# Tuning a nanobody against a Clostridium DUF2089 protein

The target was a DUF2089 domain-containing protein from Clostridium luticellarii, possibly just one domain of it.

Target sequence: MGLVAADFEMSKFEYLTKDQLKFIEVFLKNRGNIKDVEKELGISYPTVRSKLDEVIAALGYNVSQSSKVDKKKIVDMLDRGEITADQAIKMMNE

Starting nanobody (VHH): QVQLVESGGGLVQAGGSLRLSCAVSGRTSSIATMGWFRQAPGKEREFVATIVWKIGFTLYADSVKGRFTISRDTAKNMVFLQMNSLKIEDTALYYCAVILYHKGGDSSDESAYDYWGQGTQVTVSS

Backbone model:
């Protein structure tokens, strides 16, 4: 016997989607090693960063836009002539 | 070593639903990720959805988010694609594919996949 009714404040993690919770589990299991997360989930480095940023935002925290800039993407854009060297330097220094 | 057989394709009206199935046989203990891809006539094959076998983590192409759902039954070695709110542009040959062993790479890239099924045709008419 014993009905237990407990009032508790909702954890911020209760607002996360099922996939976001799975992502966090893998992230923690791999101790934040992005390459190991890529390997286990079969997703690219930018996708791991994006998924992490989505979780951070879902928990109610600000996500810096400059931290999302992929240096490889900037180099690729410069190589294709889409941006100038000055623009590339500015983007990398964000 | 691994064989994939798709089924469930067919002719369906726009706005309708269809469920694709993929039966996986052979050395199934090594499955890391299963994926669905599609190829419309005259177009390159494109990513649709993936599911990480052990934990059920999913990824979708933007064009199908909210309309398609990938799922799996690990006991029966099956993967499914539930397609709702079908559009004419969803008409394509749909392929099931598998990545064996966690070896890295991008599961939205068809070059990451080790084995492919024969495909099942989905035709959406107005």
């Amino acid at each position: 016997m014993g009905l237990v009714a407990a009032d508790f404040e909702m954890s911020k993690f209760e607002y996360l989607t099922k996939d976001q919770l799975k992502f966090i589990e893998v992230f923690l299991k791999n101790r934040g090693n992005i390459k190991d997360v890529e390997k286990e989930l079969g997703i690219s480095y930018p996708t791991v960063r994006s998924k992490l940023d989505e979780v951070i935002a879902a928990l109610g925290y600000n996500v810096s836009q400059s931290s999302k800039v992929d240096k490889k993407k900037i180099v690729d854009m410069l190589d294709r002539g889409e941006i100038t060297a000055d623009q590339a330097i500015k983007m990398m220094n964000e | 070593q691994v064989q994939l057989v798709e089924s469930g394709g067919g002719l369906v009206q726009a706005g309708g639903s269809l469920r694709l199935s993929c039966a996986v046989s052979g050395r199934t203990s090594s499955i890391a990720t299963m994926g669905w891809f599609r190829q419309a006539p005259g177009k390159e094959r494109e990513f649709v959805a993936t599911i990480v076998w052990k934990i059920g983590f999913t990824l979708y192409a933007d064009s199908v988010k909210g309309r398609f759902t990938i799922s799996r039954d690990t006991a029966k070695n099956m993967v499914f694609l539930q397609m709702n709110s079908l559009k004419i542009e969803d008409t394509a040959l749909y392929y099931c594919a598998v990545i064996l062993y966690h070896k890295g790479g991008d599961s939205s890239d068809e070059s990451a996949y080790d084995y492919w099924g024969q495909g099942t045709q989905v035709t959406v008419s107005s």

The site combined helical target residues (D19, K22, F23, V26, E38 to L41, T47 and K51) with a loop formed by G42, I43 and S44. The starting binder reached it through CDR2 and CDR3. Numbering runs sequentially along each chain and follows no antibody scheme.

All structures and binding changes here were computed, not measured. Each step was built on the current lead, the best design up to then, and compared with it.

## Step 1: D106Q

With D106Q, the binder's predicted hold on the target loosened. D106 in CDR3 had rested against target S44, and the glutamine variant had no reliable pose. The short, charged side chain may have suited this polar spot better.

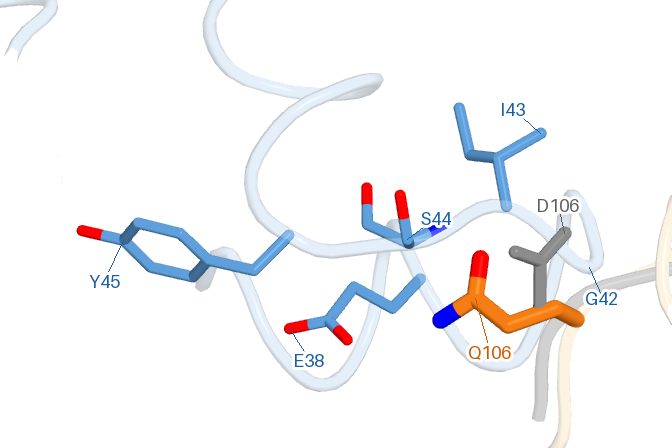
D106Q overlaid on the earlier pose near target G42, I43 and S44, with the old side chain gray, the new one orange and target residues blue. The close-ups each come from a single predicted structure, whose polar contacts are dashed; the text counts only contacts that most of the models share.

## Step 2: V52I+I55F

When introduced into this binder, V52I+I55F impaired predicted binding. In CDR2, V52 had touched target L41, and the I55 backbone had hydrogen-bonded to target K22. The variant could not be placed with confidence. Both side chains grew, so crowding was plausible at either position.

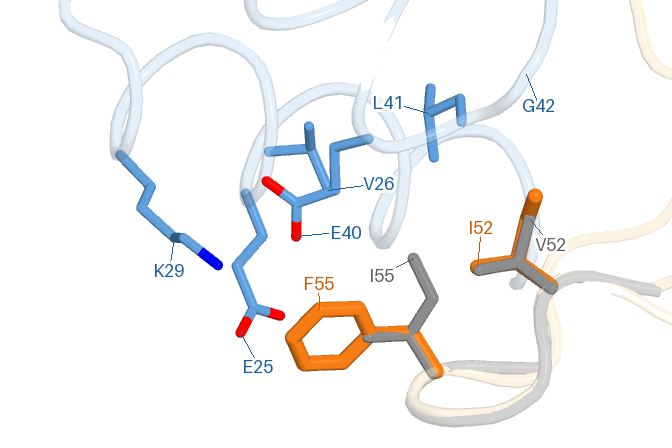
V52I+I55F overlaid on the earlier pose, near target V26, E40 and L41.

## Step 3: A32F+H102F

In this binder, A32F+H102F greatly boosted predicted binding, and the variant became the current lead. A32 in CDR1 had made no steady contact, whereas F32 reached target E40 and G42. In CDR3, F102 kept the histidine's contact with target K39, gave up its hydrogen bond to the E40 backbone and also covered G42. Glycine leaves the backbone exposed, which probably suited flat rings.

Nearby, binder G105 gained a backbone-to-backbone hydrogen bond with target S44, and D106 settled against target I43. This step alone could not divide the credit between the mutations.

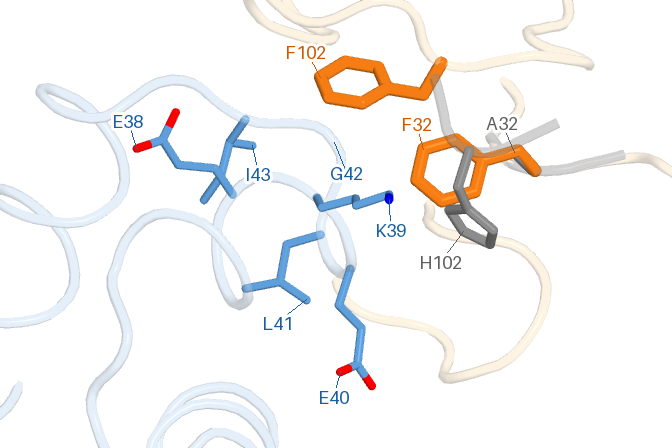
A32F+H102F near target K39, E40 and G42, with the old binder overlaid on the new pose.

## Step 4: F32N+I55M

With F32N+I55M, the modelled hold loosened sharply. F32 had covered target E40 and G42, and I55 had bonded to K22 through its backbone, but the variant had no dependable pose. Losing the ring was a likely cause, though the methionine could also have contributed.

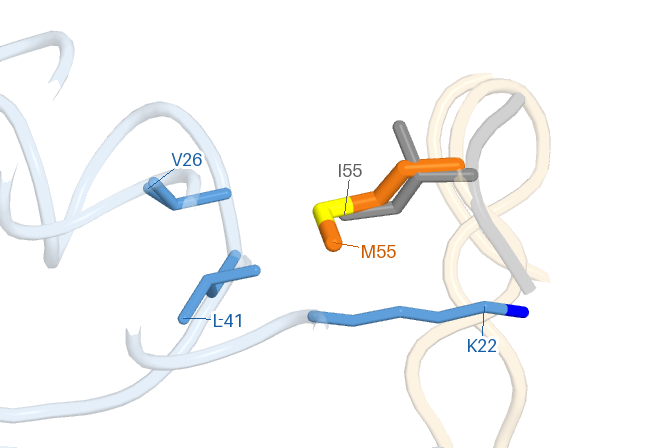
I55M with target K22, V26 and L41.

## Step 5: T58H

Introducing T58H improved predicted binding, making this the current lead. T58 in CDR2 had hydrogen-bonded to target D19 through both backbone and side chain. Histidine did the same and also leaned against D19, so the gain seemed to come from added contact without any sacrifice of polar bonding.

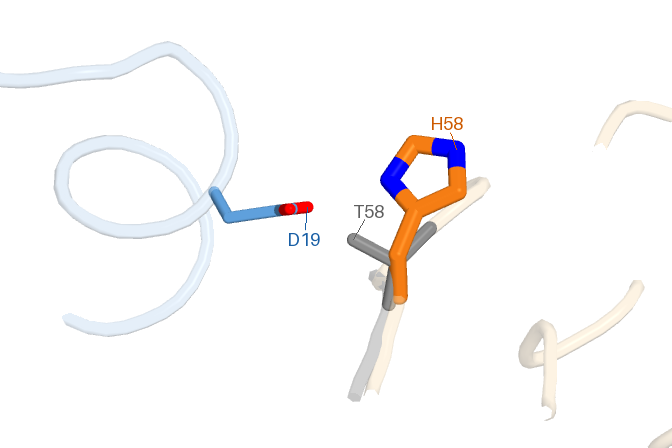
T58H beside target D19.

## Step 6: F57E+G105K

In this binder, F57E+G105K greatly reduced predicted binding. F57 in CDR2 had nestled against target D19, F23 and L41, while G105 had paired with the S44 backbone. No convincing pose remained. Glutamate would put a negative charge beside D19 and a hydrophobic patch, and lysine would add bulk at a close backbone contact. Either could have been responsible.

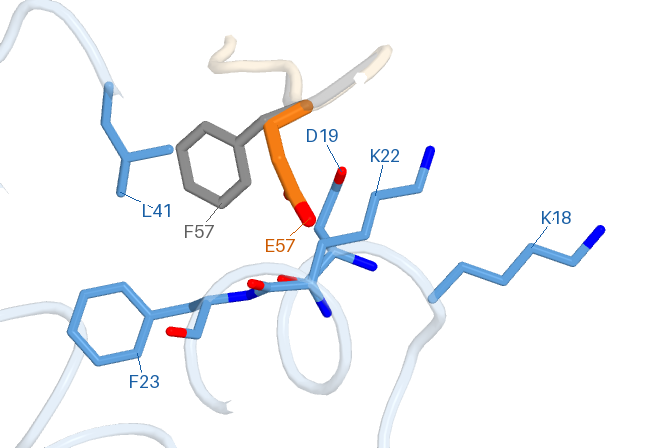
F57E overlaid on the earlier pose, near target D19, F23 and L41.

## Step 7: F32L

With F32L, the computed hold loosened. Leucine lost the ring's contacts with target E40 and G42 and found no steady replacement, although binder F102 picked up target E38. Hydrophobicity alone was apparently insufficient at 32, where the ring's reach or flatness seemed to matter.

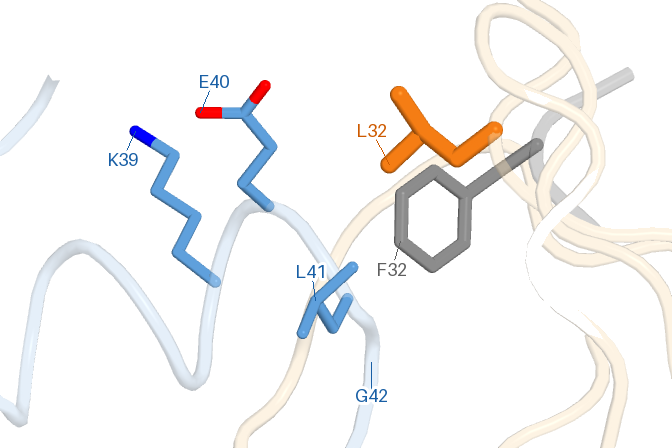
F32L with target K39, E40, L41 and G42.

## Step 8: L59T

When introduced into the current lead, L59T impaired predicted binding. L59 in CDR2 had only grazed target I43 and K51. Threonine still brushed K51 but lost I43, while binder F57 gained contact with K51. These small shifts did not clearly explain the result.

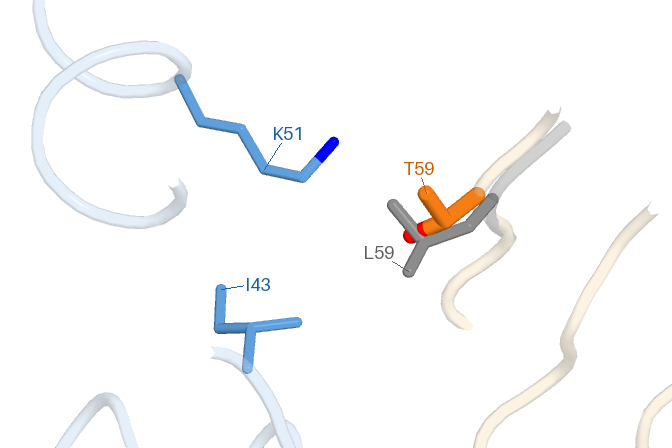
L59T with target I43 and K51.

## Step 9: G56E+F57Y

Here, G56E+F57Y boosted predicted binding and gave a new current lead. In CDR2, E56 kept the glycine's backbone hydrogen bond to target K22, and Y57 sat against D19, F23 and L41 as phenylalanine had. The unchanged contacts left the gain unexplained. An acid near K22 or a hydroxyl at the patch's polar edge might have helped, but neither was tested alone.

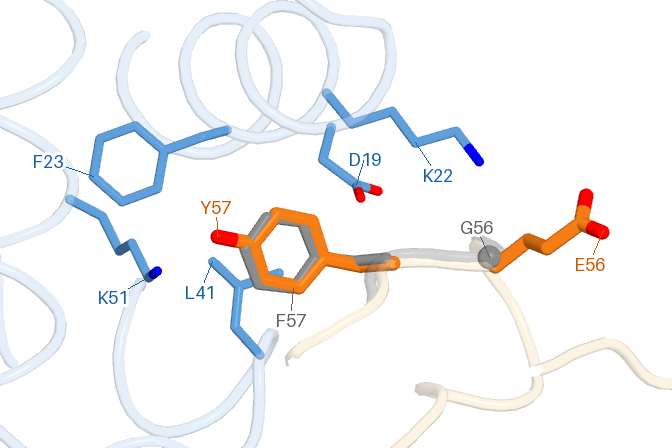
G56E+F57Y with target D19, K22, F23 and L41.

## Step 10: V52I+Y57K

With V52I+Y57K, the predicted hold became far looser. V52 and Y57 had both touched target L41, with the ring also reaching D19 and F23. The variant's placement was uncertain. Lysine would be a poor cover for the hydrophobic patch, but V52I had also appeared in the setback at step 2, so both remained suspects.

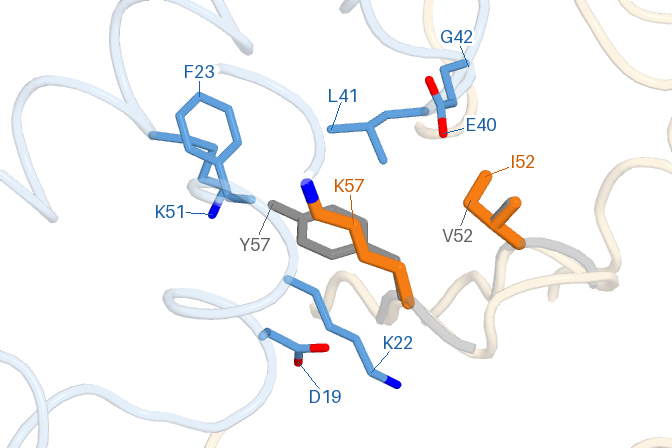
V52I+Y57K overlaid on the earlier pose, near target D19, F23 and L41.

## Step 11: H58Y+D106N

Introducing H58Y+D106N severely impaired predicted binding and left no trustworthy pose. H58 had gripped target D19. By now, D106 lay against target I43 and S44 and hydrogen-bonded to S44 and T47. Asparagine keeps that shape but removes the charge and turns an acceptor into a donor, while tyrosine might have been too large beside D19. Their effects could not be separated.

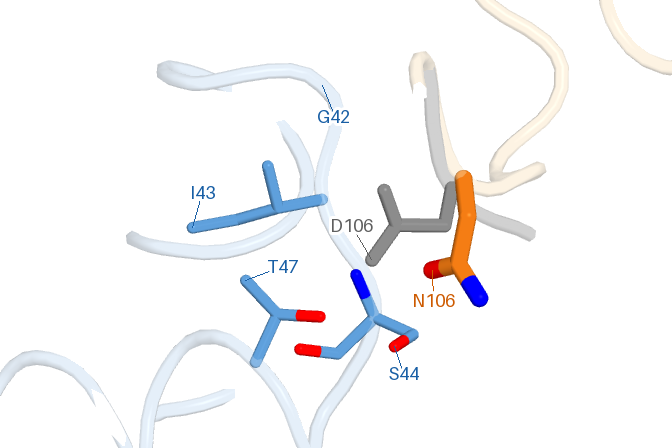
D106N overlaid on the earlier pose, near target I43, S44 and T47.

## Step 12: F32N+F102R

In this binder, F32N+F102R strongly reduced predicted binding. N32 made no steady contact, and R102 only skimmed target K39 and G42, where the ring had rested. The binder also lost the contact of Y57 with F23 and the hydrogen bonds of G105 to S44 and D106 to T47. A new salt bridge between binder E56 and target K22 did not compensate. Removing both rings appeared to unsettle the wider interface.

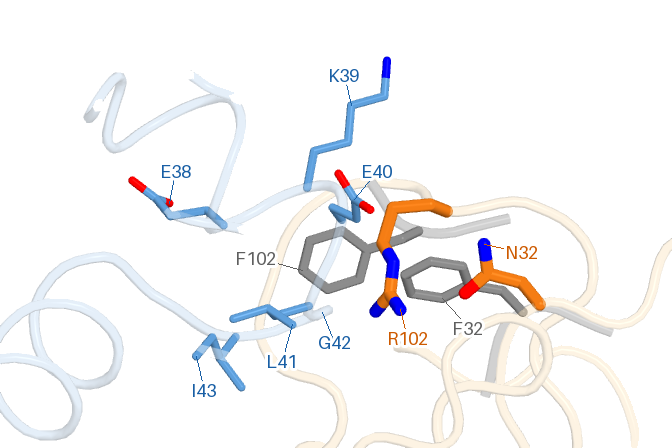
F32N+F102R with target K39, E40 and G42.

## Step 13: F102H

With F102H, the modelled hold loosened. The restored histidine touched target K39 and hydrogen-bonded to its backbone, but left G42 uncovered. Binder G105 lost its bond to S44, and D106 lost both I43 and its bond to the S44 backbone. This single reversal suggested that F102 helped seat the neighboring stretch of CDR3.

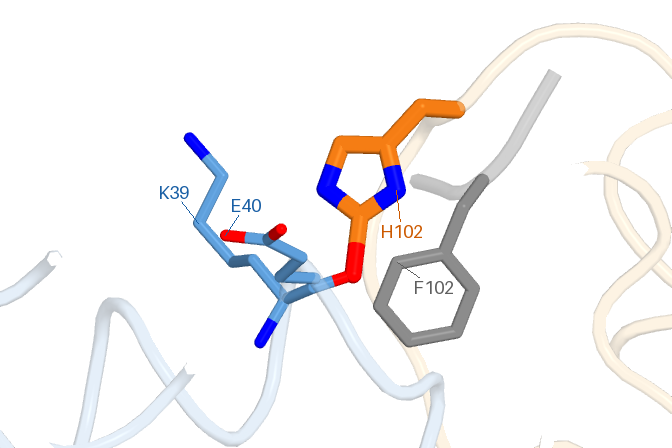
F102H near target K39 and E40, with the old binder overlaid on the new pose.

## Step 14: E56S+F102V

When introduced together, E56S+F102V greatly impaired predicted binding. S56 retained the backbone bond to target K22. V102 touched K39 but missed G42, and G105 and D106 lost the same contacts as in step 13. That repetition pointed toward the missing phenyl ring, although losing the charge at 56 may have added to the cost.

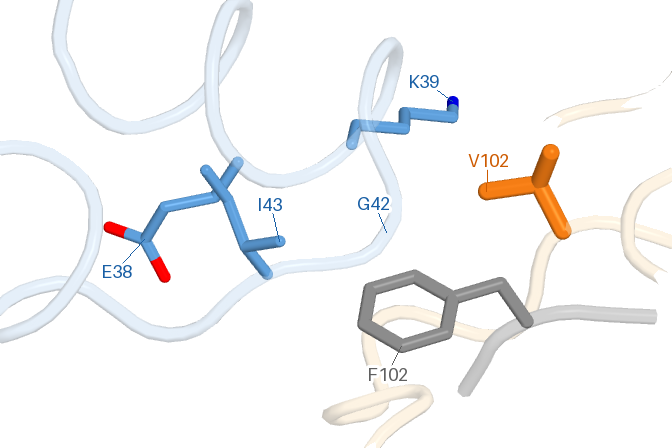
F102V with target E38, K39, G42 and I43.

## Step 15: E56G+S107P

In this binder, E56G+S107P sharply reduced predicted binding, with no credible pose. E56 had bonded to target K22 through its backbone, as glycine had in earlier leads. S107 in CDR3 had bonded to the target G42 backbone through its own backbone and hydroxyl. Proline has neither an amide hydrogen nor a hydroxyl, making it the likelier cause, though it was not tested alone.

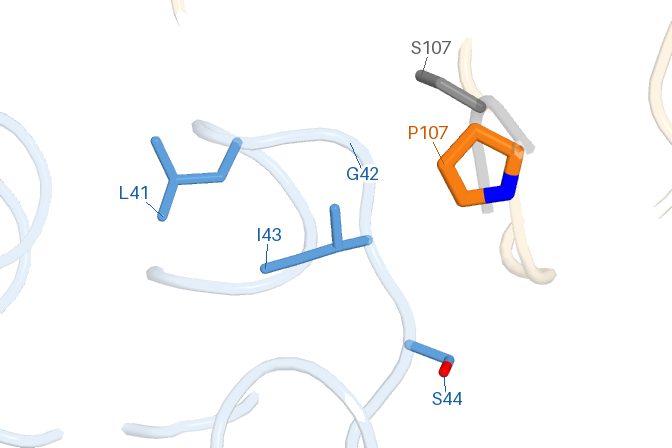
S107P with target L41, G42, I43 and S44.

## Step 16: F32L+Y57F

With F32L+Y57F, the predicted hold loosened. As in step 7, L32 lost target E40 and G42 while F102 gained E38. F57 kept D19 and L41 but lost F23. Binder framework residue K65 no longer sat near the like-charged target K51, but any relief was insufficient. Since F32L had been unfavorable alone, this said little about the tyrosine hydroxyl.

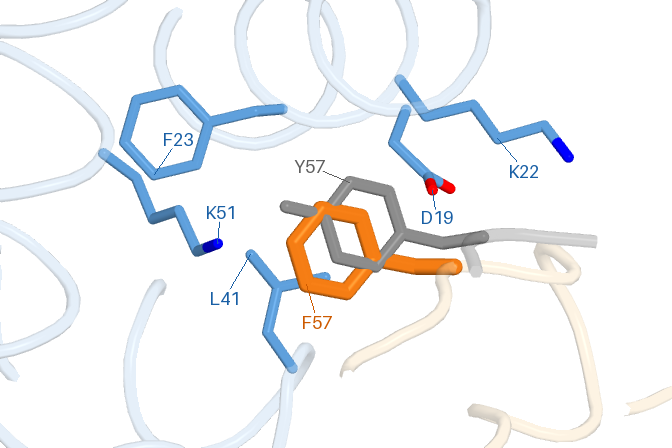
Y57F with target D19, F23 and L41.

## Step 17: V52F+S107K

Introducing V52F+S107K heavily impaired predicted binding, and the pose became unreliable. V52 had touched target L41, and S107 had hydrogen-bonded to G42. Both replacements were much larger and lysine removed the hydroxyl, so either might have disrupted the close approach to this part of the target.

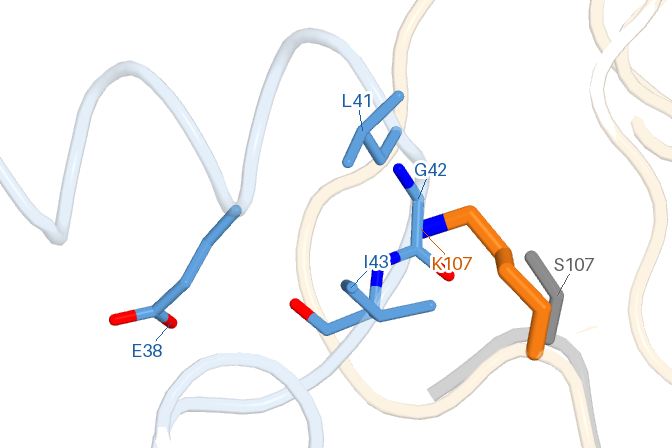
V52F+S107K's lysine at 107 overlaid on the earlier pose, near target E38, L41, G42 and I43.

## Step 18: F32N+G105L

In this binder, F32N+G105L reduced predicted binding. N32 traded the ring's contacts with target E40 and G42 for a hydrogen bond to the K39 backbone. L105 lost the backbone bond to S44 and only grazed G42, I43 and S44. Binder Y57 lost F23 and D106 lost I43, while F102 gained E38 and K65 parted from K51. The new contacts apparently could not replace the old ones.

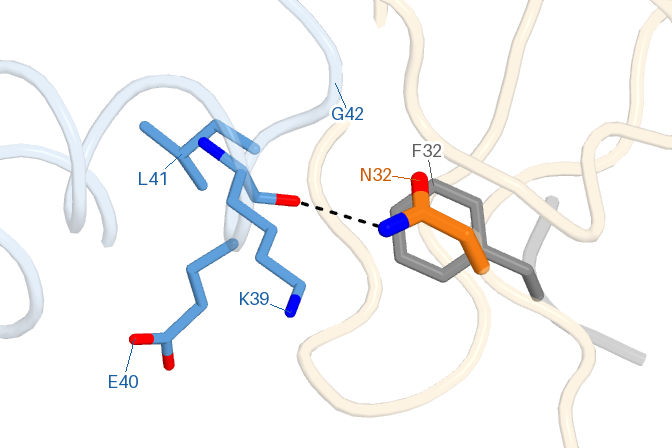
F32N with target K39, E40, L41 and G42.

## The final design and what the target wants

The best design was the one from step 9, carrying A32F+G56E+F57Y+T58H+H102F. Its modelled interface was confident, and its predicted binding was far better than that of the start.

Final sequence: QVQLVESGGGLVQAGGSLRLSCAVSGRTSSIFTMGWFRQAPGKEREFVATIVWKIEYHLYADSVKGRFTISRDTAKNMVFLQMNSLKIEDTALYYCAVILYFKGGDSSDESAYDYWGQGTQVTVSS

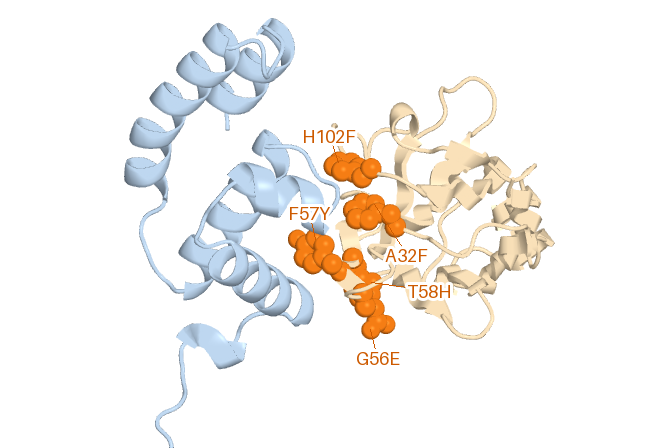
The final complex, with the target pale blue, the binder pale orange and the side chains that differ from the start as orange spheres.

The predictions favored phenylalanine at binder positions 32 and 102, lying over target K39, E40 and G42. Single substitutions supported each ring. Alongside them, G105, D106 and S107 hydrogen-bonded to the target loop and T47, which appeared to call for glycine, a short acid and a small hydroxyl, respectively.

In CDR2, the predictions favored histidine at 58 against target D19, an aromatic ring at 57 over F23 and L41, valine at 52 and leucine at 59. Positions 55 and 56 held K22 through their backbones, and glutamate at 56 was favored only as a pair with tyrosine at 57.

The changes to avoid, by these predictions, were aliphatic or polar replacements for F32 and F102, a charge at 57, and extra bulk at 52 or along 105 to 107. The warnings for 52, 57, 105 and 107 were less certain because they rested on paired mutations.